Target, a Pseudomonadota ATP--cob(I)alamin adenosyltransferase or one domain of it: MSLDPAIFTVHDIREFPFVVFNQAAATPGYALQWETEMEALLRHGQPFVVVYDQLGTDETHEDRKHRGLWLKHNKEPLGHVCKALISIEPDDVRRAEILAMSGVTVKAFGIAHEVVATGGEALALARRLTAVQG

Starting binder, a nanobody numbered sequentially rather than by an antibody scheme: QVQLVESGGRLVQTGGSLRLSCAASGDISNILVMGWFRQAPGKEREFVAAISVSGGTTYYADSVAGRFTISRDNAKNTVALQMNSLKPEDTAIYYCAALVETPSGGLKLYWGQGTQVTVSS

This is the structural model for those sequences.
């Protein structure tokens, strides 16, 4: 299935397999749209990473619960195609603190979490992780 | 939102022991790791110890390994730091920290307001 850019508002897929989560789209009720987009990414079936380059905004308890349940239910198929979750933290001090806490293994949904300083580093990591069979 | 409240900081003599506690509240279901940092006067905040929520795996800074023990009480979502063989160099404000993952995969670090530990000679 090809990706239709017109349906994506929560994720920016223009640089696929570099998929950027848009924190500004996390308004009350967004979890339904988020789920639609995640299902499109699963149906597309090509390896990708999800990138977080902004501090979180308010997310309702209901949206968090909805997304959490979907991720729990879809853990296995998502793990086959989503190769990493990548957080961009340019502040050296905050990044070092997150990395120190990650000294105990940190995984979400069976997917490794990576923290990098820049979008360039995120892109380089994404290329390495999604090019395995190609 | 996650709120972290530390307790137990006080004055103690060199060689003494002290137990710090931290209680987490709010949106605690997505906490992956809890831990402690400390900040001595005039220095940068530094990592002390961490414990994973799901597996109980612990990790320590070299400067405290063998003297400090981190533990977690699942029933209250509380983490504790047992500090033994305290030295003047351990004098600092101790901060509880929680590494939170959103279901969409972002990582965010939350902080308590800190508790003062003073180790006298």
């Amino acid at each position: 299935m090809s990706l239709d850019p017109a349906i994506f508002t929560v994720h920016d897929i223009r640089e696929f397999p570099f998929v950027v989560f848009n924190q500004a789209a996390a308004t009350p009720g967004y979890a339904l749209q988020w789920e639609t987009e995640m299902e499109a990414l699963l149906r597309h079936g090509q390896p990708f990473v999800v990138v977080y380059d902004q501090l979180g905004t308010d997310e309702t308890h209901e949206d968090r619960k909805h997304r959490g349940l979907w991720l729990k239910h879809n853990k296995e198929p998502l793990g086959h195609v989503c190769k990493a979750l990548i957080s961009i933290e340019p502040d050296d001090v905050r990044r070092a603190e997150i990395l120190a806490m990650s000294g105990v293994t940190v995984k979400a949904f069976g997917i490794a979490h990576e923290v990098v300083a820049t979008g360039g580093e995120a892109l380089a990591l994404a290329r390495r992780l999604t090019a395995v069979q190609g | 939102q996650v709120q972290l409240v530390e307790s137990g900081g006080r004055l103690v003599q060199t060689g003494g022991s002290l137990r710090l506690s931290c209680a987490a509240s709010g949106d605690i279901s997505n906490i992956l790791v809890m831990g402690w940092f400390r900040q001595a006067p005039g220095k940068e905040r530094e990592f002390v110890a961490a414990i994973s929520v799901s597996g109980g795996t612990t990790y320590y800074a070299d400067s405290v390994a063998g003297r400090f023990t981190i533990s977690r009480d699942n029933a209250k979502n509380t983490v504790a730091l047992q500090m033994n063989s305290l030295k003047p160099e351990d004098t600092a404000i101790y901060y509880c920290a929680a590494l939170v993952e959103t279901p969409s995969g972002g990582l965010k670090l939350y902080w308590g307001q800190g508790t003062q530990v003073t180790v006298s000679s």

The site comprised a target helix bearing Glu97, Ile98 and Met101, and neighboring strands bearing Phe21, Tyr52 and His113. The binder's framework and CDR loops covered the helix, and CDR3 reached the strands. All structures and binding effects were computed from modeled interfaces, not measured. Each trial mutated the best binder so far, termed the template, and mutations were discarded unless noted.

Trial 1 changed alanine 50 to tyrosine, tyrosine 59 to phenylalanine and leucine 99 to asparagine: predicted binding deteriorated versus the template. In CDR2, Tyr50 gained packing on the target helix, but position 59 lost target Gly103. In CDR3, Asn99 traded packing on target Ile98 and Met101 for hydrogen bonds to their backbone, perhaps poor compensation on a nonpolar surface.

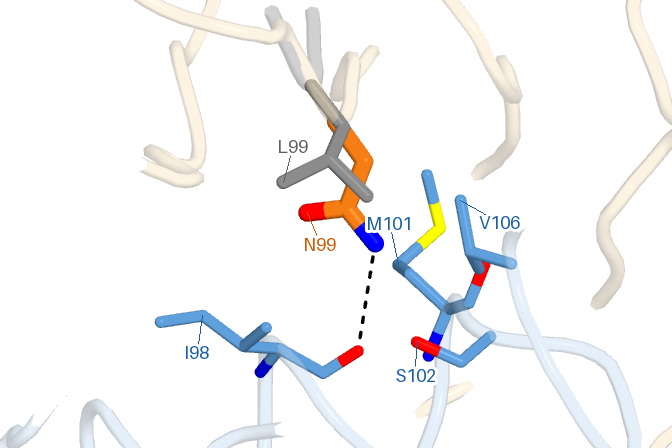
Leucine 99 to asparagine, with the old side chain gray, the new one orange, and target residues including Ile98 and Met101 blue. Here and below, any dashes link polar atoms that lie close in one sampled model; the description keeps to bonds found in a majority of the models.

In trial 2, modeling suggested that, upon mutation of proline 103 to tyrosine, serine 104 to glycine and glycine 105 to phenylalanine, the binder gained affinity. At the CDR3 tip, where proline had made little contact, Tyr103 lay against target Phe21, Gln23, Ala26, Tyr30 and the Leu55–Glu59 loop, hydrogen-bonding to that loop's backbone. Gly104 kept a backbone bond to target Tyr52, and Phe105 exchanged one to target His113 for hydrophobic packing on Trp34, Tyr52, Leu71, Leu85 and Phe109. Binder Glu101 also gained a salt bridge to target Arg67. The broader contact plausibly helped, and all three mutations entered the template.

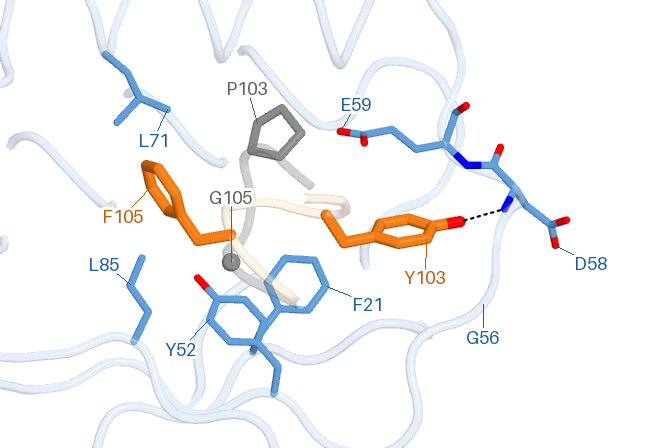
Proline 103 to tyrosine and glycine 105 to phenylalanine near target Phe21, Tyr52 and Leu85, with the old binder superposed on the new pose.

In trial 3, the modeled complex suggested that tyrosine 59 to leucine, leucine 99 to phenylalanine and phenylalanine 105 to glutamine loosened binding. Phe99 touched more of the target helix, but Leu59 only grazed it. Polar Gln105 left the hydrophobic cluster for target Gly56–Glu59, while binder Tyr103 lost target Phe21 and Gln23, suggesting an unfavorable rearrangement of the tip.

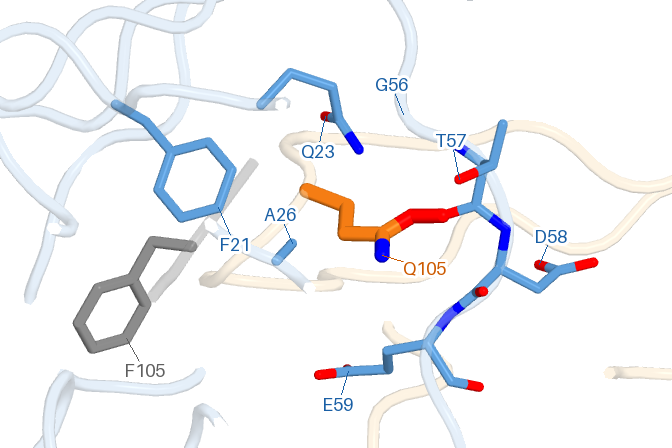
Phenylalanine 105 to glutamine near target Gly56–Glu59, with the old binder superposed on the new pose.

In trial 4, the binder bearing valine 33 to isoleucine, serine 52 to alanine, phenylalanine 105 to tyrosine and leucine 107 to isoleucine was predicted to engage the target less tightly than the template. Ile33 kept target Met101, Ala52 made no lasting contact, and Ile107 preserved leucine's contacts with target Ser87 and His113. Tyr105 moved to the target loop, possibly because its hydroxyl suited the hydrophobic cluster poorly, and binder Tyr103 again lost target Phe21 and Gln23.

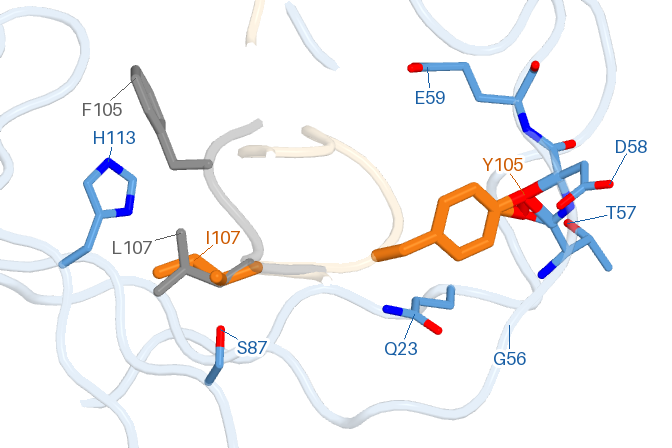
Phenylalanine 105 to tyrosine and leucine 107 to isoleucine near target Gly56–Glu59, Ser87 and His113, with the old binder superposed on the new pose.

Trial 5 changed leucine 99 to isoleucine, glycine 104 to leucine, leucine 109 to aspartate and tyrosine 110 to proline: predicted binding deteriorated sharply. The variant could not be placed reliably, leaving the cause uncertain. Leu104 may have crowded target Tyr52, and Asp109 put negative charge where leucine had contacted target Glu97, Ile98 and Met101.

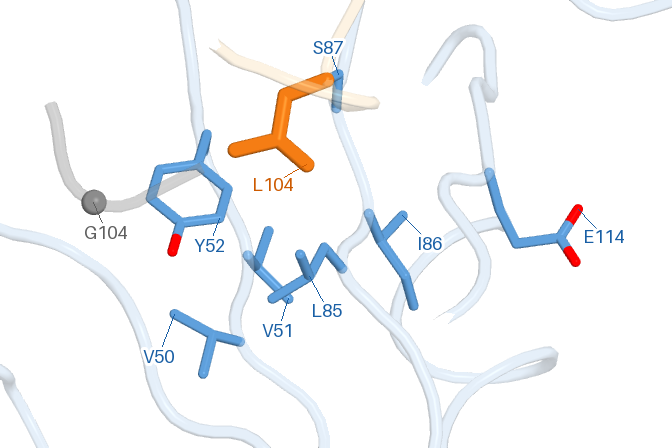
Glycine 104 to leucine near target Tyr52 and Leu85, with the variant superposed on the earlier pose.

In trial 6, modeling suggested that, upon mutation of threonine 58 to alanine, phenylalanine 105 to histidine and leucine 109 to tyrosine, the binder lost much affinity. Position 58 had been peripheral. His105 abandoned the hydrophobic cluster and hydrogen-bonded to target Gln23, while Tyr109 bonded to target Glu97 but lost Met101. The new polar contacts apparently failed to offset the lost packing.

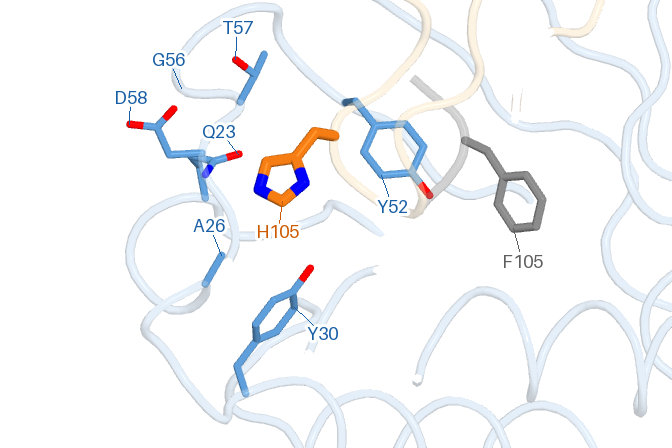
Phenylalanine 105 to histidine near target Gln23 and Tyr52, with the old binder superposed on the new pose.

In trial 7, modeling indicated that leucine 32 to asparagine, tyrosine 103 to glutamate, leucine 107 to glycine and leucine 109 to alanine greatly loosened binding. No dependable pose emerged. The leucines had covered target Val106, His113 and Met101, respectively, so lost hydrophobic contact was a plausible cause, as was repulsion of Glu103 by target Asp58 and Glu59.

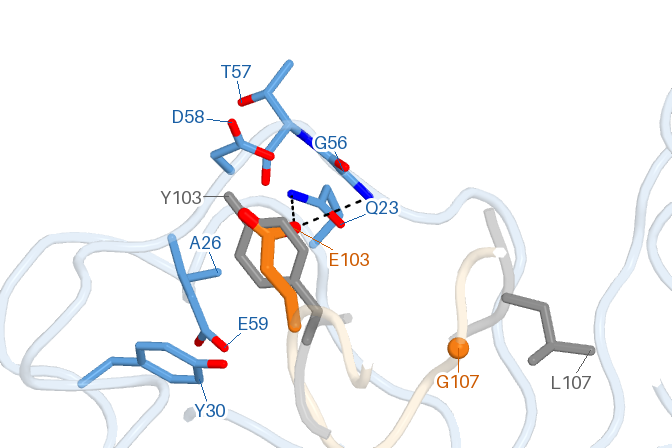
Tyrosine 103 to glutamate and leucine 107 to glycine, with target Gln23, Tyr30 and Gly56–Glu59.

In trial 8, the binder bearing alanine 97 to phenylalanine, tyrosine 103 to methionine and glycine 106 to leucine was predicted to bind far less tightly. Phe97 stayed on target Met101, Met103 covered less than tyrosine had, and Leu106 reached target Tyr52. Binder Val33 lost target Met101, and the salt bridge from binder Arg45 to target Glu97 disappeared, suggesting that added bulk disturbed the fit against the helix.

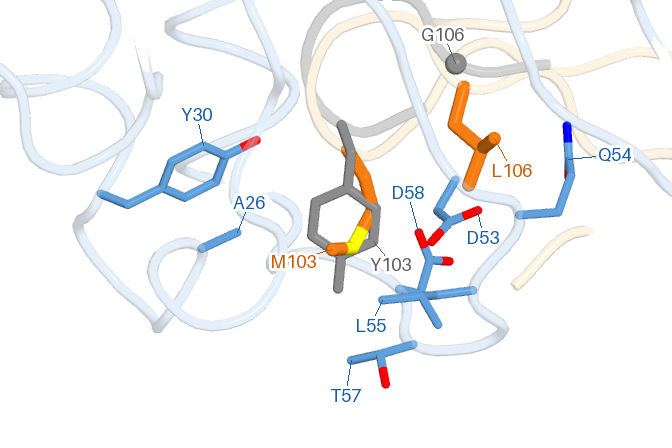
Tyrosine 103 to methionine and glycine 106 to leucine, with target Ala26, Tyr30, Leu55 and Thr57.

Trial 9 changed valine 33 to glutamate, glycine 106 to phenylalanine, lysine 108 to glutamate and leucine 109 to arginine: predicted binding fell steeply. The pose was unresolved. Charges had replaced two hydrophobic contacts with target Met101, and the residue beside target Thr57 had reversed charge; either change, or the bulk of Phe106, could have contributed.

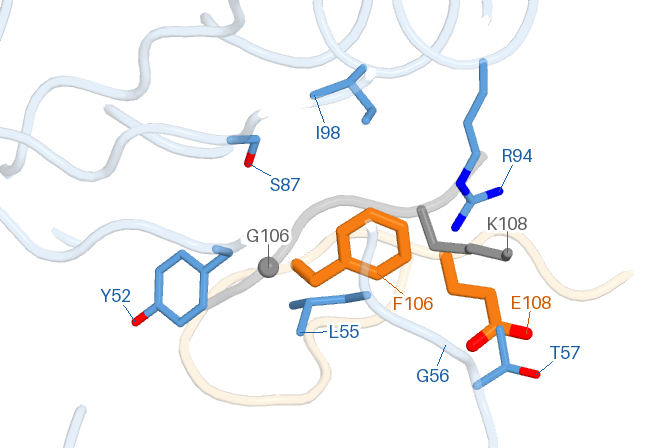
Glycine 106 to phenylalanine and lysine 108 to glutamate, with target Tyr52, Leu55, Thr57 and Ser87.

In trial 10, modeling suggested that, upon mutation of glycine 104 to valine, lysine 108 to leucine and leucine 109 to aspartate, affinity dropped markedly. Val104 contacted target Tyr52 and Arg67 without glycine's backbone bond, and Leu108 lost target Thr57. Asp109 paired with target Arg94, but gave up leucine's packing and sat close to Glu97, which probably repelled it.

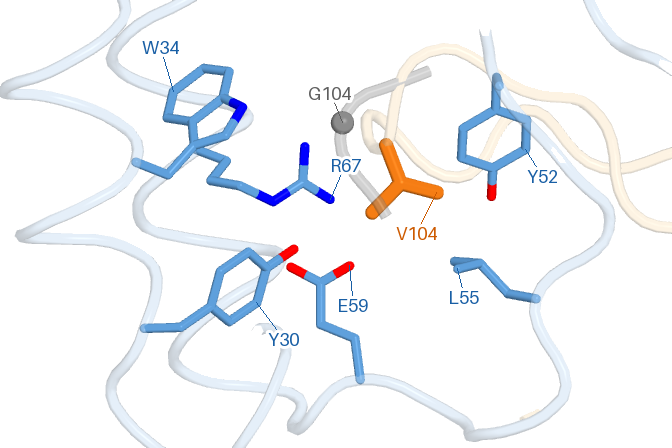
Glycine 104 to valine near target Tyr52 and Arg67.

In trial 11, the modeled complex suggested that threonine 102 to valine, leucine 107 to tyrosine and lysine 108 to serine loosened binding. Val102 gained target Leu55, and Tyr107 reached target Ile98 and Ser102 but lost the backbone bond to Ser87. Ser108 scarcely reached target Thr57, and the binder lost contacts with target Arg64 and Arg67, which may have outweighed the added packing.

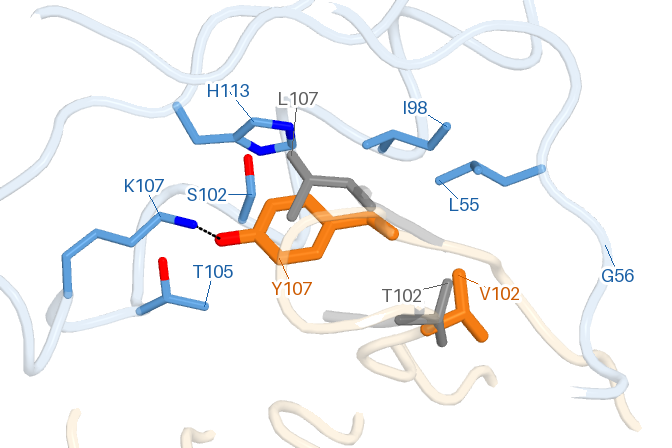
Leucine 107 to tyrosine and threonine 102 to valine, with target Leu55, Ile98 and His113.

In trial 12, the binder bearing asparagine 30 to aspartate, threonine 102 to valine, tyrosine 103 to serine and phenylalanine 105 to glycine was predicted to bind about as tightly as the template. In CDR1, Asp30 added a salt bridge to target Arg64, while Val102 remained marginal. Ser103 kept target Phe21 and hydrogen-bonded to Gln23, and Gly105 regained its backbone bond to target His113. These bonds may have offset the lost packing; neither aromatic ring appeared indispensable. The template was kept.

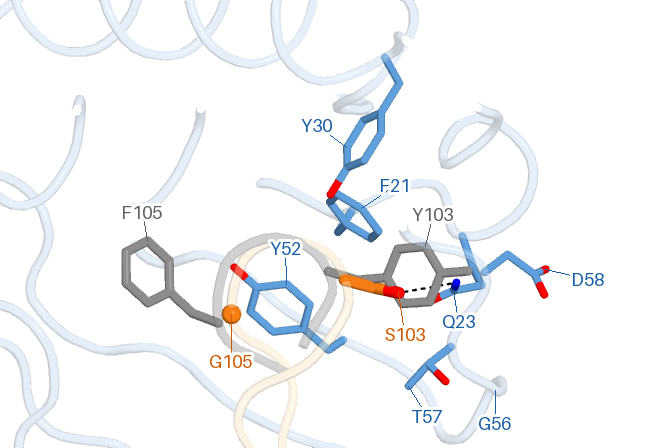
Tyrosine 103 to serine and phenylalanine 105 to glycine near target Phe21, Gln23 and Tyr52.

Trial 13 changed serine 52 to glycine, threonine 102 to isoleucine, glycine 104 to glutamate and phenylalanine 105 to tyrosine: predicted binding weakened. Binder positions 52 and 102 remained marginal. Glu104 lost the bond to target Tyr52 and approached Glu59, a likely repulsion, while Tyr105 again left the hydrophobic cluster, this time for target Gln23 and Gln54–Gly56.

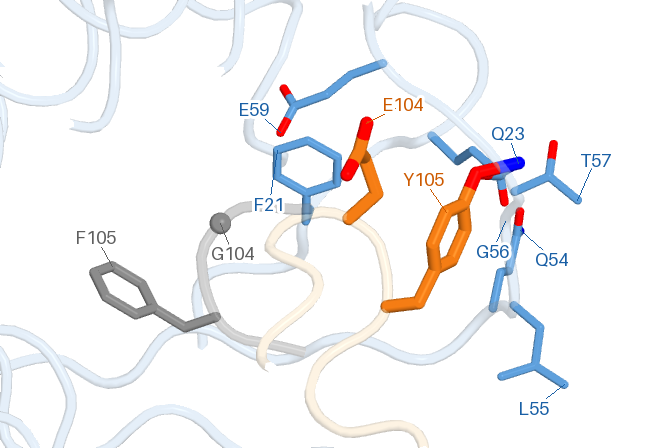
Phenylalanine 105 to tyrosine and glycine 104 to glutamate near target Gln23 and Glu59, with the old binder superposed on the new pose.

In trial 14, modeling suggested that, upon mutation of leucine 32 to phenylalanine, tyrosine 103 to proline and phenylalanine 105 to tyrosine, the binder lost affinity. Phe32 added target Ala108 to its contact with Val106, but Pro103 packed only against target Arg67, and Tyr105 only against target Gly56. Binder Gly104 lost its bond to target Tyr52, perhaps because proline constrained the adjoining backbone.

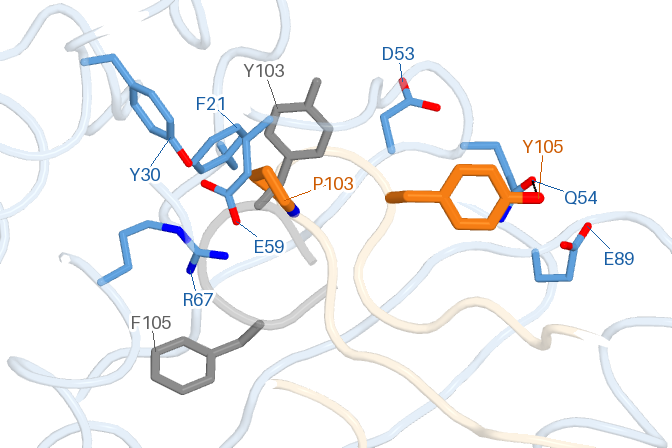
Tyrosine 103 to proline and phenylalanine 105 to tyrosine, with target Phe21, Tyr30 and Arg67.

In trial 15, modeling indicated that valine 33 to serine, glycine 35 to methionine, alanine 97 to valine and glycine 106 to tryptophan severely loosened binding. No trustworthy pose was obtained. Enlarging binder positions 35 and 97, beside target Met101, and 106, beside target Tyr52, may have obstructed a close fit.

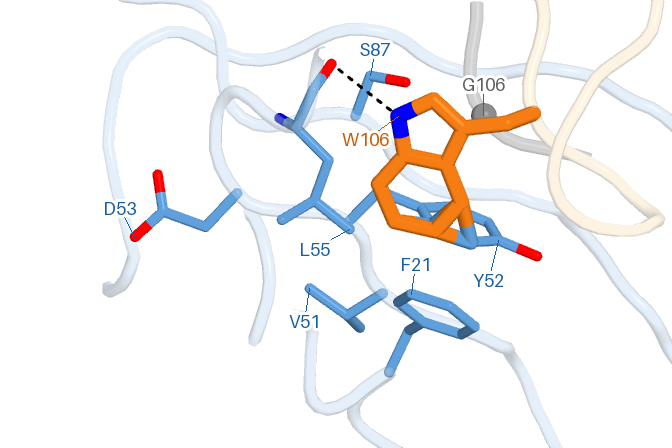
Glycine 106 to tryptophan near target Tyr52, Leu55 and Ser87.

In trial 16, the binder bearing asparagine 30 to tyrosine, threonine 57 to tryptophan, tyrosine 59 to valine and leucine 109 to lysine was predicted to bind less tightly. Tyr30 hydrogen-bonded to the backbone of target Arg64, and Trp57 packed against target Val104, from which Val59 withdrew. Lys109 formed a salt bridge with target Glu97 but lost Ile98. Binder Tyr103 also lost target Gln23 and Gly56, a distant effect these contacts did not explain.

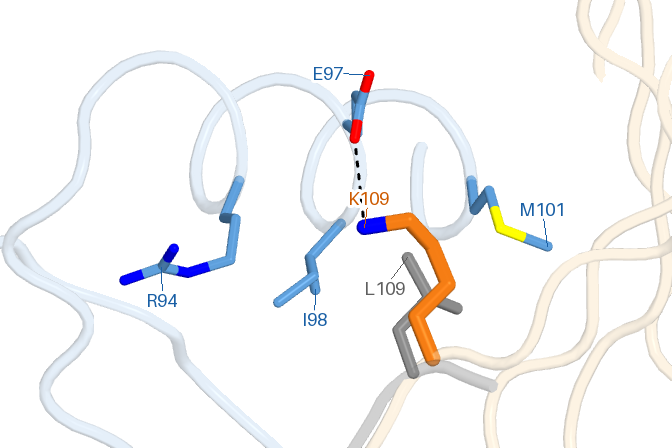
Leucine 109 to lysine near target Glu97, Ile98 and Met101.

Trial 17 changed serine 29 to phenylalanine, valine 33 to serine, tyrosine 103 to isoleucine and phenylalanine 105 to glycine: predicted binding improved over the template. Phe29 packed against target Arg64, where serine had made no lasting contact, and Ser33 replaced packing on target Met101 with a hydrogen bond to its backbone. Ile103 kept most of tyrosine's partners and formed a main-chain bond with target Thr57, while Gly105 relinquished the hydrophobic cluster. Binder Thr102 and Leu107 gained backbone bonds to target Arg67 and Gly56, respectively, suggesting that the slimmer tip settled more closely. No mutation could be credited alone, and all four were retained.

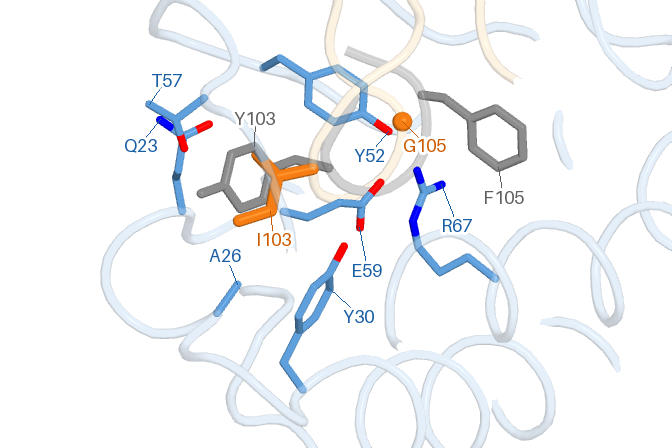
Tyrosine 103 to isoleucine and phenylalanine 105 to glycine near target Gln23, Tyr30, Tyr52 and Thr57.

This variant was the best overall, with a confidently modeled interface and far stronger predicted binding than the start. It carried Phe29, Ser33, Ile103 and Gly104, with position 105 restored to glycine.

Final binder: QVQLVESGGRLVQTGGSLRLSCAASGDIFNILSMGWFRQAPGKEREFVAAISVSGGTTYYADSVAGRFTISRDNAKNTVALQMNSLKPEDTAIYYCAALVETIGGGLKLYWGQGTQVTVSS

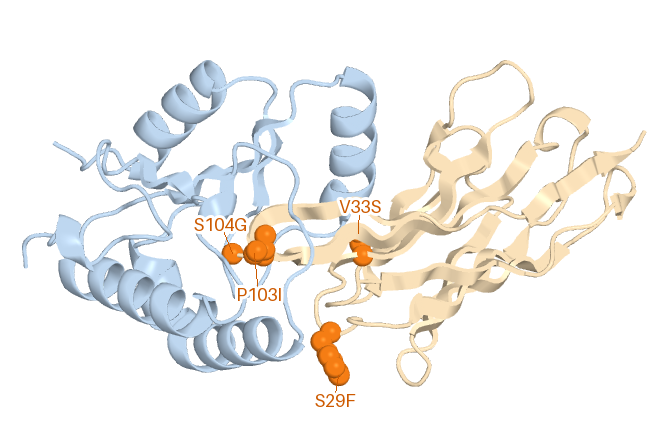
The final complex, with the target pale blue, the binder pale orange and side chains differing from the start as orange spheres.

The predictions favored hydrophobic cover of target Met101 by binder Phe37, Leu99 and Leu109, with small residues at 50 and 97, Ser33 bonding to the helix backbone, and binder Arg45 paired with target Glu97. Target Arg64 accepted binder Asp27 and aromatic packing from Phe29. At the CDR3 tip, they favored isoleucine or tyrosine at 103 against target Phe21, Gln23 and Tyr30, glycine at 104 bonding to target Tyr52, glycine or phenylalanine at 105, and Leu107 on target His113. Although mutations were only tested in combination, the predictions argued against bulk at 104 or 106, polar side chains at 105, replacement of Leu99 or Leu109, and acidic residues near target Glu59 or Glu97.